# Fitting an antibody to a mixed hydrophobic and charged surface

A protein surface that mixes hydrophobic and charged side chains poses a chemical problem: a binder must cover the nonpolar groups while compensating any polar group that it takes away from water. The site studied here, on an anti-sigma factor antagonist from Ectothiorhodospiraceae, was such a surface, built from helices and adjoining loops. All structures and binding outcomes below were computed predictions, with no affinity measurements behind them.

Target sequence: MQVNEETIDGVLVVSPAGRLDSNTSPEFEAHLFQRMEEHPSLVIRFGDVDYISSAGLRVMLMTAKKVKQNGGRLVLCEIGDPIREVFEISGFLTILEVCDDPRGAVERVNA

Starting antibody Fv: VH: QITLKESGPTLVKPTQTLTLTCTFSGFSLSEPGIAVSWIRQPPGKALEWLASIDFSDPKRYNPSLKSRLTVTKDTSKNQVVLTMTNMDPVDTATYYCARIELLVIDYWGQGTLVTVSS VL: DIQMTQSPSSLSTSVGDRVTITCRASQDISLYLAWYQQKPGKAPKLLIYDADNLQSGVASRFSGSGSGTDFTFTISSLQPEDVATYFCQQSRLTPFTFGQGTKLEIK

A model of the two together, with the target as the first chain:
């Protein structure tokens, strides 16, 4: 799974591409957790994510817990309709902060 | 060890209201990503999803039955309650409660057969 | 509602044979499909989730494949304890819906 990064106004912005499934989720989780050692908050762009399994949902849950433990903020953006529907029926929209674009997400993290 | 068990009446008369309780252990309905669902299976027929209630208390109902269904939870007792009004002989089925973790129905109760007849 | 159609409705075969059951969704469900085993007098048991992932503790002779609208469940070598009814289920949209089941017997 390909993961791109950038920093916007001091905030780490992570952009995974493809599938978040049982094959890709362990390395994505390890990547996020390594990066959170220096970045207590982060933004994740879902624009290039086309599928999220139960394993991927678990990574999002563990990331949200870790960010909260670190006193930071996690914001997701660019979520396509198929992924948003999965978040809705899993109840994740009640625990994950979402917005439309990465600049808005960075503003929320820095607010 | 995750377990779920259905309890309630096994015989109900037409027009009566059915109340079933799911008592579970080995997990909490307050855990993010967890839901409890009610599913029924008429004799010899397909399973039919009825309702679910998740950790943050959104309730979801099968639209074909929504007017007859209510699901509630008591997190401190590890219980979920299904109420189904205006029972009819076609509602005769085995009723299951089941755990959903991250959109996967992974553990089922034994089920309880509810017969609706005069 | 998303209709799930299984084929065949029943199947009788010999120990050691390869078993294939198909499931078709009335619309695209991507990979949001699970397979369950229900033995006589018992509750369903999850075998496969997310179309092709084997549930922990499930024998490796069970497998799943497919995406979109067409899915396949396979038992690579049928064992006597596999006598059961098998169901597919979609979790793409509520209401979650199930196939009508495939009754598997040993001749």
């Amino acid at each position: 799974m390909q993961v791109n990064e950038e920093t916007i106004d001091g905030v780490l912005v992570v952009s995974p591409a493809g599938r978040l499934d049982s094959n890709t989720s362990p390395e994505f989780e390890a990547h996020l957790f390594q990066r959170m050692e220096e970045h207590p908050s982060l933004v994740i762009r879902f624009g290039d994510v086309d599928y999220i399994s139960s394993a991927g949902l678990r990574v999002m849950l563990m990331t949200a817990k870790k960010v909260k433990q670190n006193g930071g903020r996690l914001v997701l953006c660019e979520i396509g309709d198929p992924i948003r529907e999965v978040f809705e029926i899993s109840g994740f929209l009640t625990i994950l902060e979402v917005c439309d674009d990465p600049r808005g997400a960075v503003e929320r993290v820095n607010a | 060890q995750i377990t779920l068990k259905e309890s309630g009446p096994t015989l109900v008369k037409p027009t009566q209201t059915l109340t079933l309780t799911c008592t579970f252990s080995g997990f909490s309905l307050s855990e993010p990503g967890i839901a409890v669902s009610w599913i029924r299976q008429p004799p010899g027929k397909a399973l039919e999803w009825l309702a679910s209630i998740d950790f943050s208390d959104p309730k979801r109902y099968n639209p074909s039955l929504k007017s007859r269904l209510t699901v509630t939870k008591d997190t401190s007792k590890n219980q979920v309650v299904l109420t189904m009004t205006n029972m009819d002989p076609v509602d005769t089925a085995t009723y299951y409660c089941a755990r959903i973790e991250l959109l996967v129905i992974d553990y089922w109760g034994q089920g309880t057969l509810v017969t609706v007849s005069s | 509602d998303i209709q799930m159609t299984q084929s065949p409705s029943s199947l009788s075969t010999s120990v050691g044979d390869r078993v294939t059951i198909t499931c078709r969704a009335s619309q695209d469900i991507s990979l949001y499909l699970a397979w369950y085993q229900q033995k006589p007098g018992k509750a369903p048991k999850l075998l496969i989730y997310d179309a092709d992932n084997l549930q922990s503790g499930v024998a490796s002779r069970f497998s799943g494949s497919g995406s979109g609208t067409d899915f396949t469940f396979t038992i690579s070598s049928l064992q006597p304890e596999d006598v059961a009814t098998y169901f597919c289920q979609q979790s793409r949209l509520t209401p979650f819906t199930f196939g009508q089941g495939t009754k598997l017997e040993i001749k």

Antibody residues carry H: for the heavy chain or L: for the light chain, and target residues have no prefix. Numbering is sequential along each chain.

In the starting model, H:L102 and H:L103 of CDR-H3 lay against a helical patch that included L57, I89 and F92. Beside them, H:P32 met L61, and H:F55 covered G91 and I95. The light chain reached the target's loops, with L:L31 and L:Y32 against Y51. Salt bridges joined H:E101 to R58 and L:R92 to E85. Each step was compared with the current lead, the best design up to that point.

## Step 1: H:P58->K and H:L102->F

The calculation favored H:P58->K with H:L102->F, and the pair entered the current lead. In CDR-H3, leucine had touched S54, L57, R58 and F92. Phenylalanine kept these partners and also reached L61, suggesting that the larger ring covered the hydrophobic patch more fully. H:58, in CDR-H2, made no lasting contact as either residue, and L:D50 lost its packing against S53. The ring offered the more visible explanation, but the mutations were not tested apart.

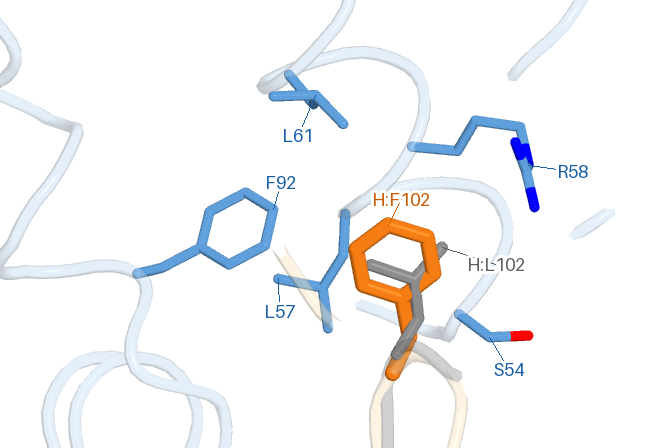
H:L102->F is shown with S54, L57, R58, L61 and F92, with the old side chain gray, the new one orange and target residues blue. The close-ups each come from a single predicted structure, whose polar contacts are dashed; a bond that most other predictions lack is treated as absent in the text.

## Step 2: L:L31->F

L:L31->F was disfavored and was not kept. The CDR-L1 leucine had rested against Y51, and phenylalanine touched both Y51 and R19. The added contact did not explain the result, although a rigid ring may have been harder to accommodate beside these loops.

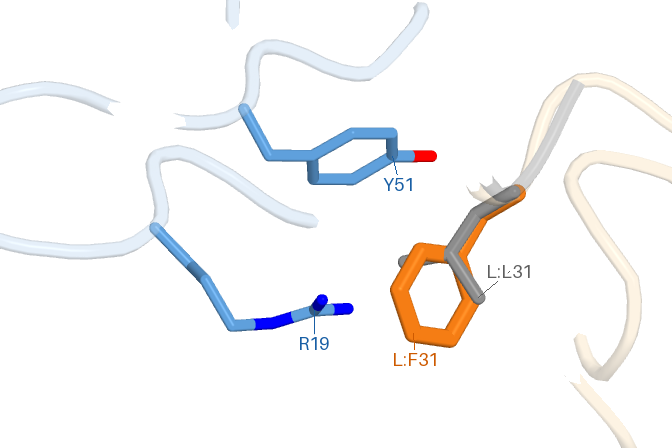
L:L31->F is shown beside R19 and Y51.

## Step 3: L:L93->K and L:T94->L

Together, L:L93->K and L:T94->L were favored by the calculation and carried forward. In CDR-L3, L:93 only grazed E85 and I89 before and after. At L:94, leucine turned threonine's marginal contact with I89 into real packing, plausibly because a longer, nonpolar side chain better matched the isoleucine. H:P32 also gained contact with I95.

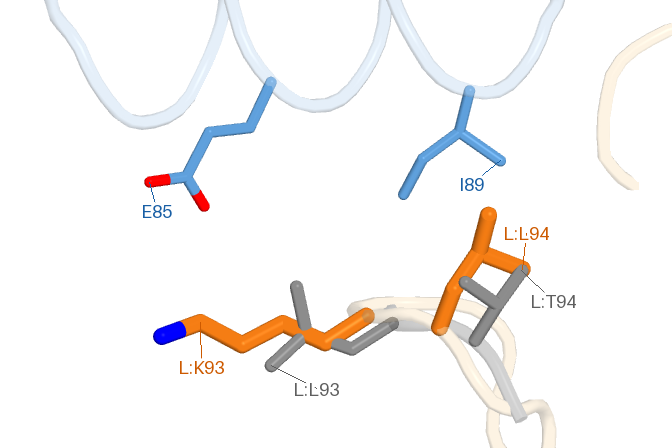
L:L93->K and L:T94->L are shown with E85 and I89.

## Step 4: H:F102->M and L:Y49->T

The calculation was indifferent to H:F102->M with L:Y49->T, so neither was adopted. In the current lead's model, H:F102 lay against L57, L61, S90 and F92. Methionine met S54, L57, R58 and F92, and its long nonpolar chain may have substituted for the ring. The framework mutation at L:49 removed a faint contact with S54. Light-chain hydrogen bonds also shifted, forming at Y51 and breaking at the S54 and S22 side chains.

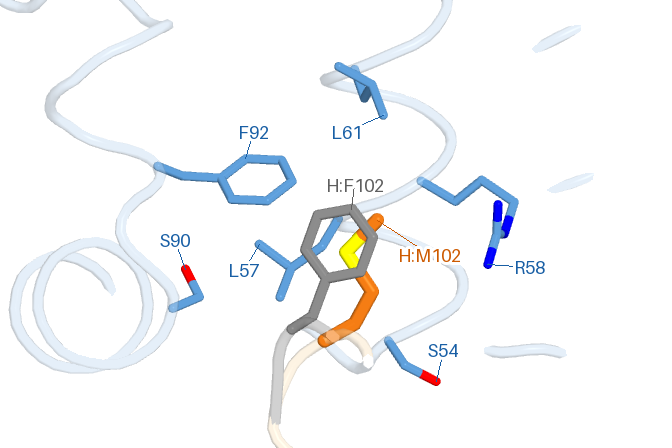
H:F102->M is shown among S54, L57, R58, L61, S90 and F92.

## Step 5: H:D54->P and L:N53->Y

Combining H:D54->P with L:N53->Y gave a disfavored variant, which was set aside. In CDR-L2, tyrosine lay against S22 and N23 but gave up asparagine's hydrogen bond to S22, while L:D50 traded a hydrogen bond to S54 for one to Y51. In CDR-H2, proline lost aspartate's slight contact with G91. Either the altered polar pairing or proline's constraint on the backbone could have been responsible.

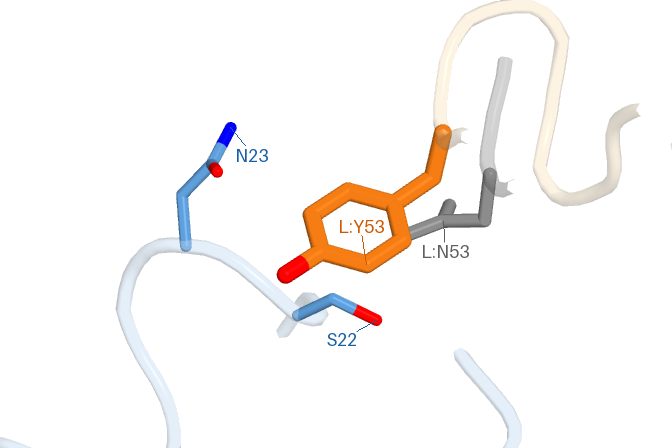
L:N53->Y is shown next to S22 and N23.

## Step 6: H:F55->T and H:F102->V

H:F55->T with H:F102->V was disfavored, and both phenylalanines stayed. Threonine in CDR-H2 no longer covered G91 and I95. Valine in CDR-H3 retained L57 but fell short of L61, S90 and F92, and H:L103 parted from V86. A hydrogen bond gained between H:S56 and T94 apparently could not repay the loss of so much nonpolar contact.

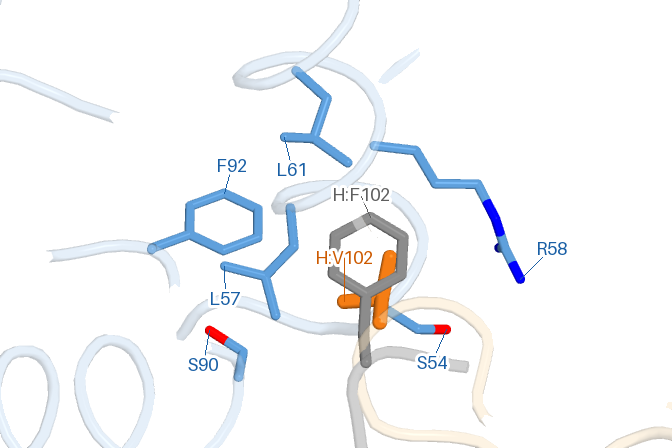
H:F102->V is shown with S54, L57, R58, L61, S90 and F92.

## Step 7: L:R92->V and L:L94->Y

The calculation disfavored L:R92->V with L:L94->Y, leaving the current lead in place. Valine removed the CDR-L3 salt bridge to E85 and only brushed E85 and I89. Tyrosine still met I89, as leucine had, but H:L103 lost contact with V86. The missing charge, the bulkier ring or both may have carried the cost.

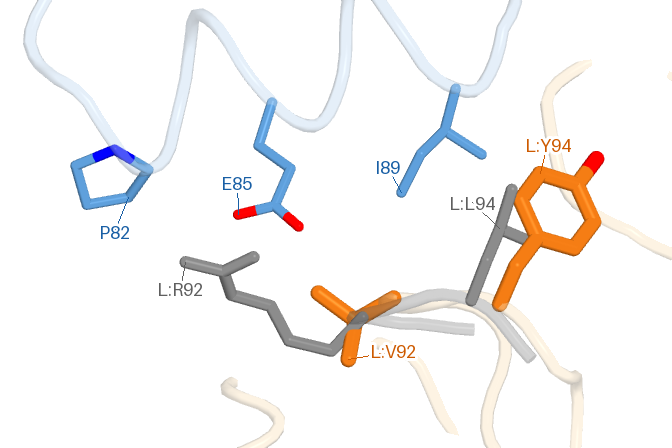
L:R92->V and L:L94->Y are shown near P82, E85 and I89.

## Step 8: H:R60->V and L:F96->M

H:R60->V and L:F96->M were jointly disfavored and dropped. The CDR-H2 arginine and the CDR-L3 phenylalanine had both pressed against I89, and the arginine had also hydrogen-bonded to the E88 backbone. Neither replacement held a stable contact. H:K58 took over the backbone bond, so the likelier cost was thinner packing around I89, along with contacts lost from H:P32 to I95 and from H:L103 to V86.

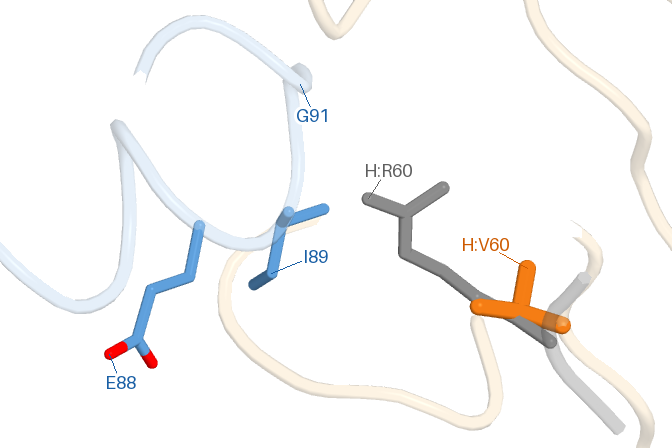
H:R60->V is shown with E88, I89 and G91.

## Step 9: H:D54->S and L:S91->M

The variant bearing H:D54->S and L:S91->M was disfavored and went no further. Serine at H:54 lost the light touch on G91, while methionine in CDR-L3 merely skimmed I89, like the serine before it. Both H:L103 and L:L94 lost their packing against I89, which hinted that methionine had crowded its neighbors. At S54, a hydrogen bond from L:D50 gave way to one from the H:L103 backbone.

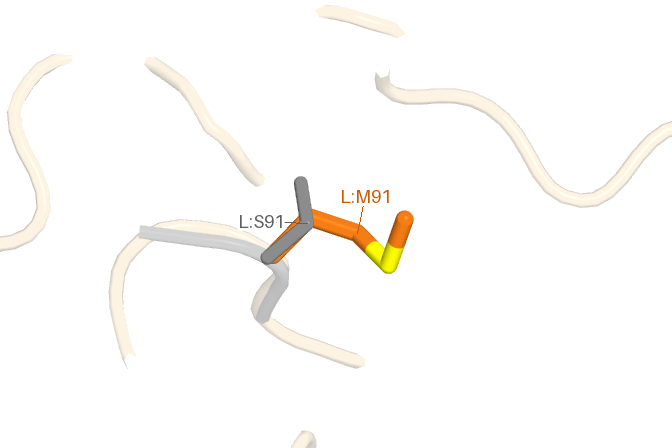
L:S91->M is shown with no target residue near enough to be drawn.

## Step 10: H:P32->E

H:P32->E was neither favored nor disfavored, and proline remained. Glutamate preserved this CDR-H1 position's contacts with L61 and I95 and added a salt bridge to K65. Pairing charges costs hydration and side-chain freedom, which may have canceled the attraction.

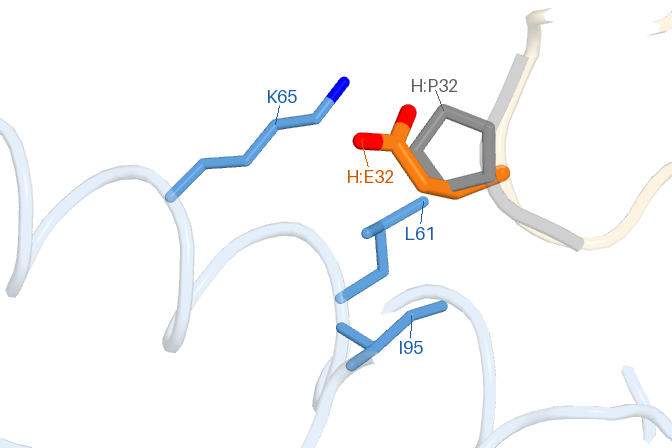
H:P32->E is shown alongside L61, K65 and I95.

## Step 11: H:R60->E and H:L103->I

H:R60->E with H:L103->I came out about level with the current lead and was not retained. In CDR-H3, isoleucine met V86 and I89 just as leucine had. Glutamate lost arginine's contacts with E88 and I89, and H:K58 again supplied the bond to the E88 backbone. H:R60 thus appeared replaceable, which cast suspicion on L:F96->M in step 8 without isolating it.

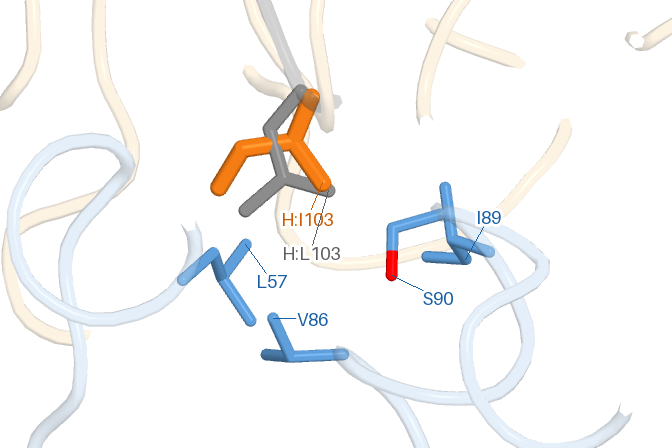
H:L103->I is shown with L57, V86, I89 and S90.

## Step 12: H:E101->S

The single mutation H:E101->S was favored by the calculation and joined the current lead. The CDR-H3 glutamate had formed a salt bridge with R58, whereas serine scarcely reached it, and H:P32 lost contact with I95. These losses did not explain the improvement. Possibly the carboxylate had cost more to desolvate than its salt bridge returned.

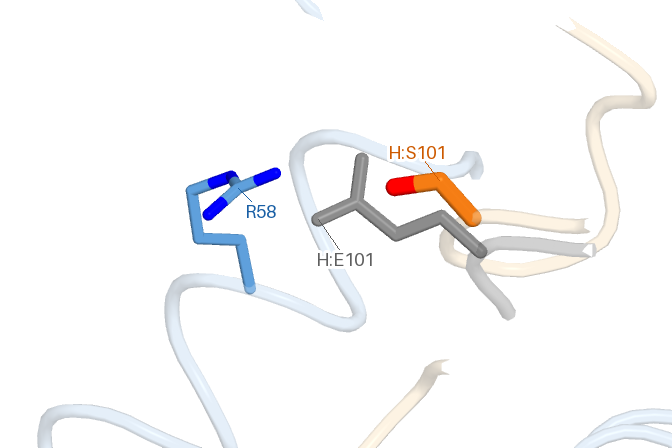
H:E101->S is shown beside R58.

## Step 13: L:L31->T

The calculation disfavored L:L31->T, so leucine stayed. Threonine replaced the packing against Y51 with hydrogen bonds to R19 and Y51, and L:S30 gained contact with Y51. The new bonds may have done little more than replace bonds to water, but the contacts gave no clear reason for the decline.

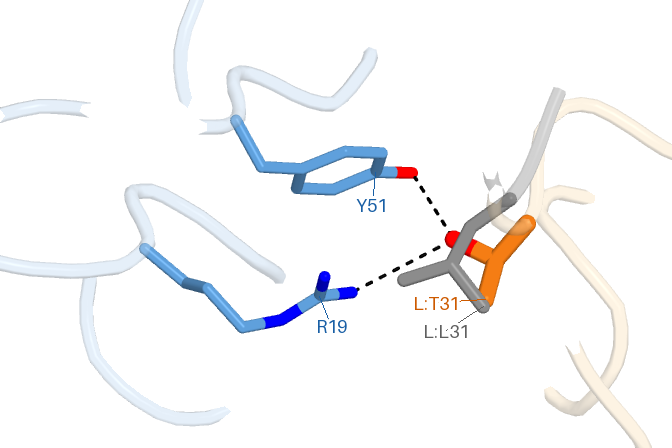
L:L31->T is shown with R19 and Y51.

## Step 14: H:D54->G and L:L94->D

H:D54->G with L:L94->D was strongly disfavored and discarded. Aspartate kept only a trace of leucine's contact with I89 and put a negative charge near a helix bearing E85 and E88. Glycine lost the faint contacts of H:D54 with S90 and G91 and may have loosened CDR-H2, since H:F55 left I95 and H:R60 lost its bond to the E88 backbone. Both mutations could have contributed.

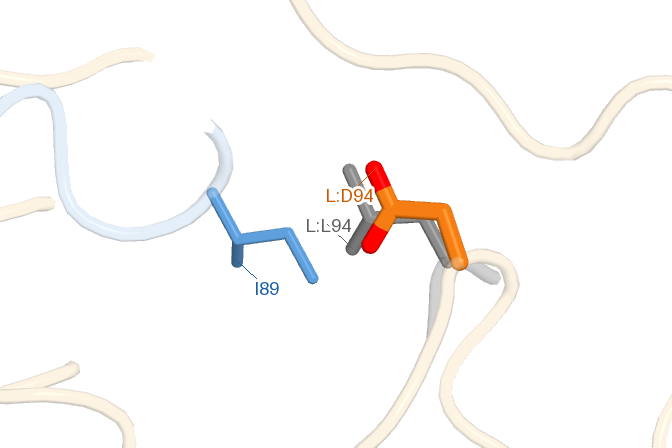
L:L94->D is shown next to I89.

## Step 15: H:F102->E

On its own, H:F102->E was heavily disfavored by the calculation, and the current lead stood. Phenylalanine had contacted S54, L57, R58, L61 and F92. Glutamate lost R58 and L61 and formed no salt bridge with the arginine. Holding a charge against L57 and F92 probably imposed a large desolvation penalty.

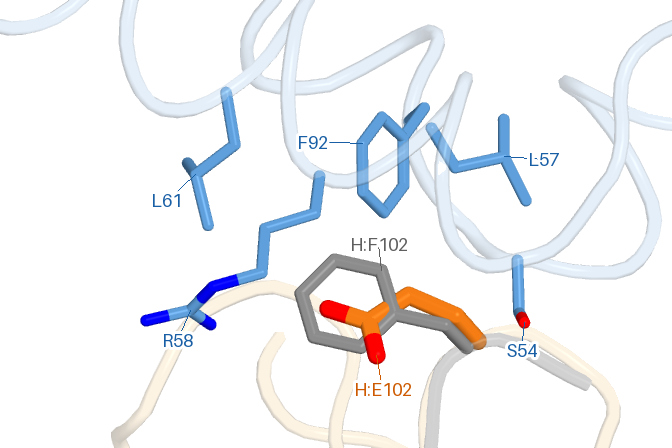
H:F102->E is shown among S54, L57, R58, L61 and F92.

## Step 16: L:K93->L

The reversion L:K93->L made no appreciable difference, so lysine was kept. In the current lead's model, lysine both lay against E85 and formed a salt bridge with it, while leucine kept only the packing. That bridge seemed to add little, pointing to L:T94->L as the likelier source of the gain in step 3.

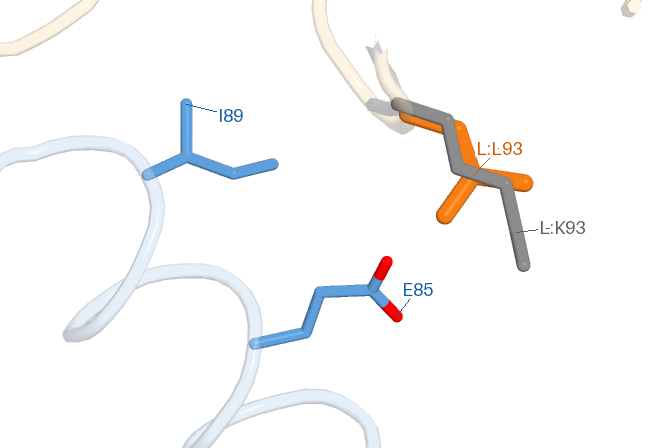
L:K93->L is shown with E85 and I89.

## Step 17: L:L31->G and L:R92->M

The calculation showed no preference between the current lead and L:L31->G with L:R92->M, and the pair was not adopted. Glycine exchanged leucine's packing for a backbone hydrogen bond to Y51. Methionine gave up the E85 salt bridge and met P82. New contacts from L:S30 to Y51 and from L:D50 to S53 may have helped offset the losses, or the mutations may have had opposing effects.

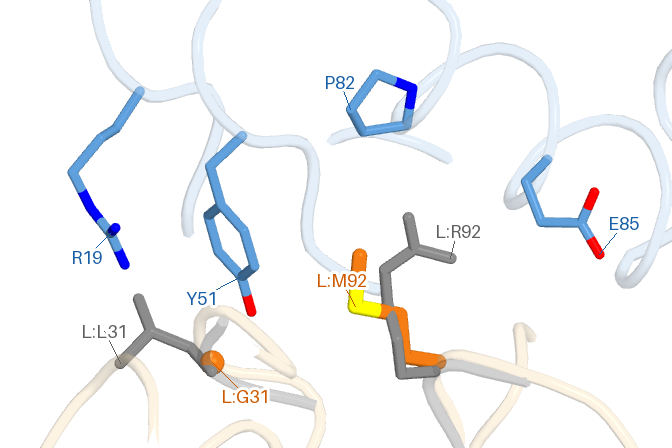
L:L31->G and L:R92->M are shown with R19, Y51, P82 and E85.

## The final design and what the target asked of it

The best design was the lead from step 12, carrying H:P58->K, H:E101->S, H:L102->F, L:L93->K and L:T94->L. The calculation strongly favored it over the start, and its interface was predicted with confidence.

Final sequence: VH: QITLKESGPTLVKPTQTLTLTCTFSGFSLSEPGIAVSWIRQPPGKALEWLASIDFSDKKRYNPSLKSRLTVTKDTSKNQVVLTMTNMDPVDTATYYCARISFLVIDYWGQGTLVTVSS VL: DIQMTQSPSSLSTSVGDRVTITCRASQDISLYLAWYQQKPGKAPKLLIYDADNLQSGVASRFSGSGSGTDFTFTISSLQPEDVATYFCQQSRKLPFTFGQGTKLEIK

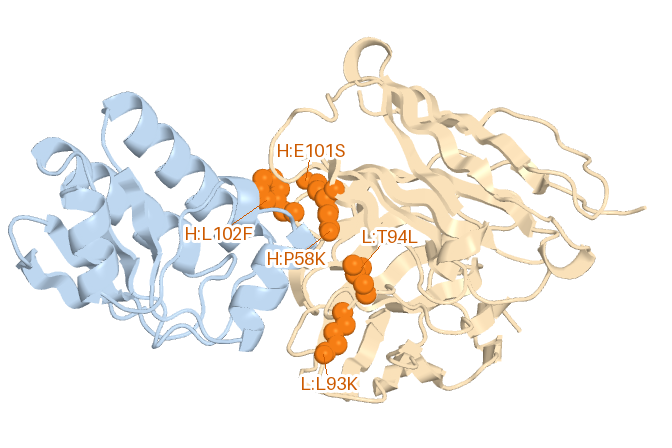
The final complex is shown with the target pale blue, the binder pale orange and the side chains that differ from the start as orange spheres.

The predictions favored nonpolar coverage of the target's helices. The patch around L57, L61 and F92 suited a large hydrophobic residue at H:102, with phenylalanine retained and methionine a plausible alternative. I89 was best served by leucine at L:94, phenylalanine at L:96 and leucine or isoleucine at H:103, while H:F55 covered G91 and I95. Much of this evidence came from paired mutations.

Along the target's loops, the favored design kept L:L31 and L:Y32 against Y51, with polar L:D50 and L:N53 hydrogen-bonded to S54 and S22. Salt bridges offered little predicted advantage, and a small neutral serine was preferred to glutamate at H:101.

The predictions argued most clearly against a negative charge at H:102, and also against phenylalanine or threonine at L:31. Paired mutations further cautioned against shrinking H:F55 and H:F102, putting aspartate or tyrosine at L:94, enlarging L:S91 or L:N53, and replacing H:D54. Overall, they favored well-fitted hydrophobic side chains over additional polar contacts.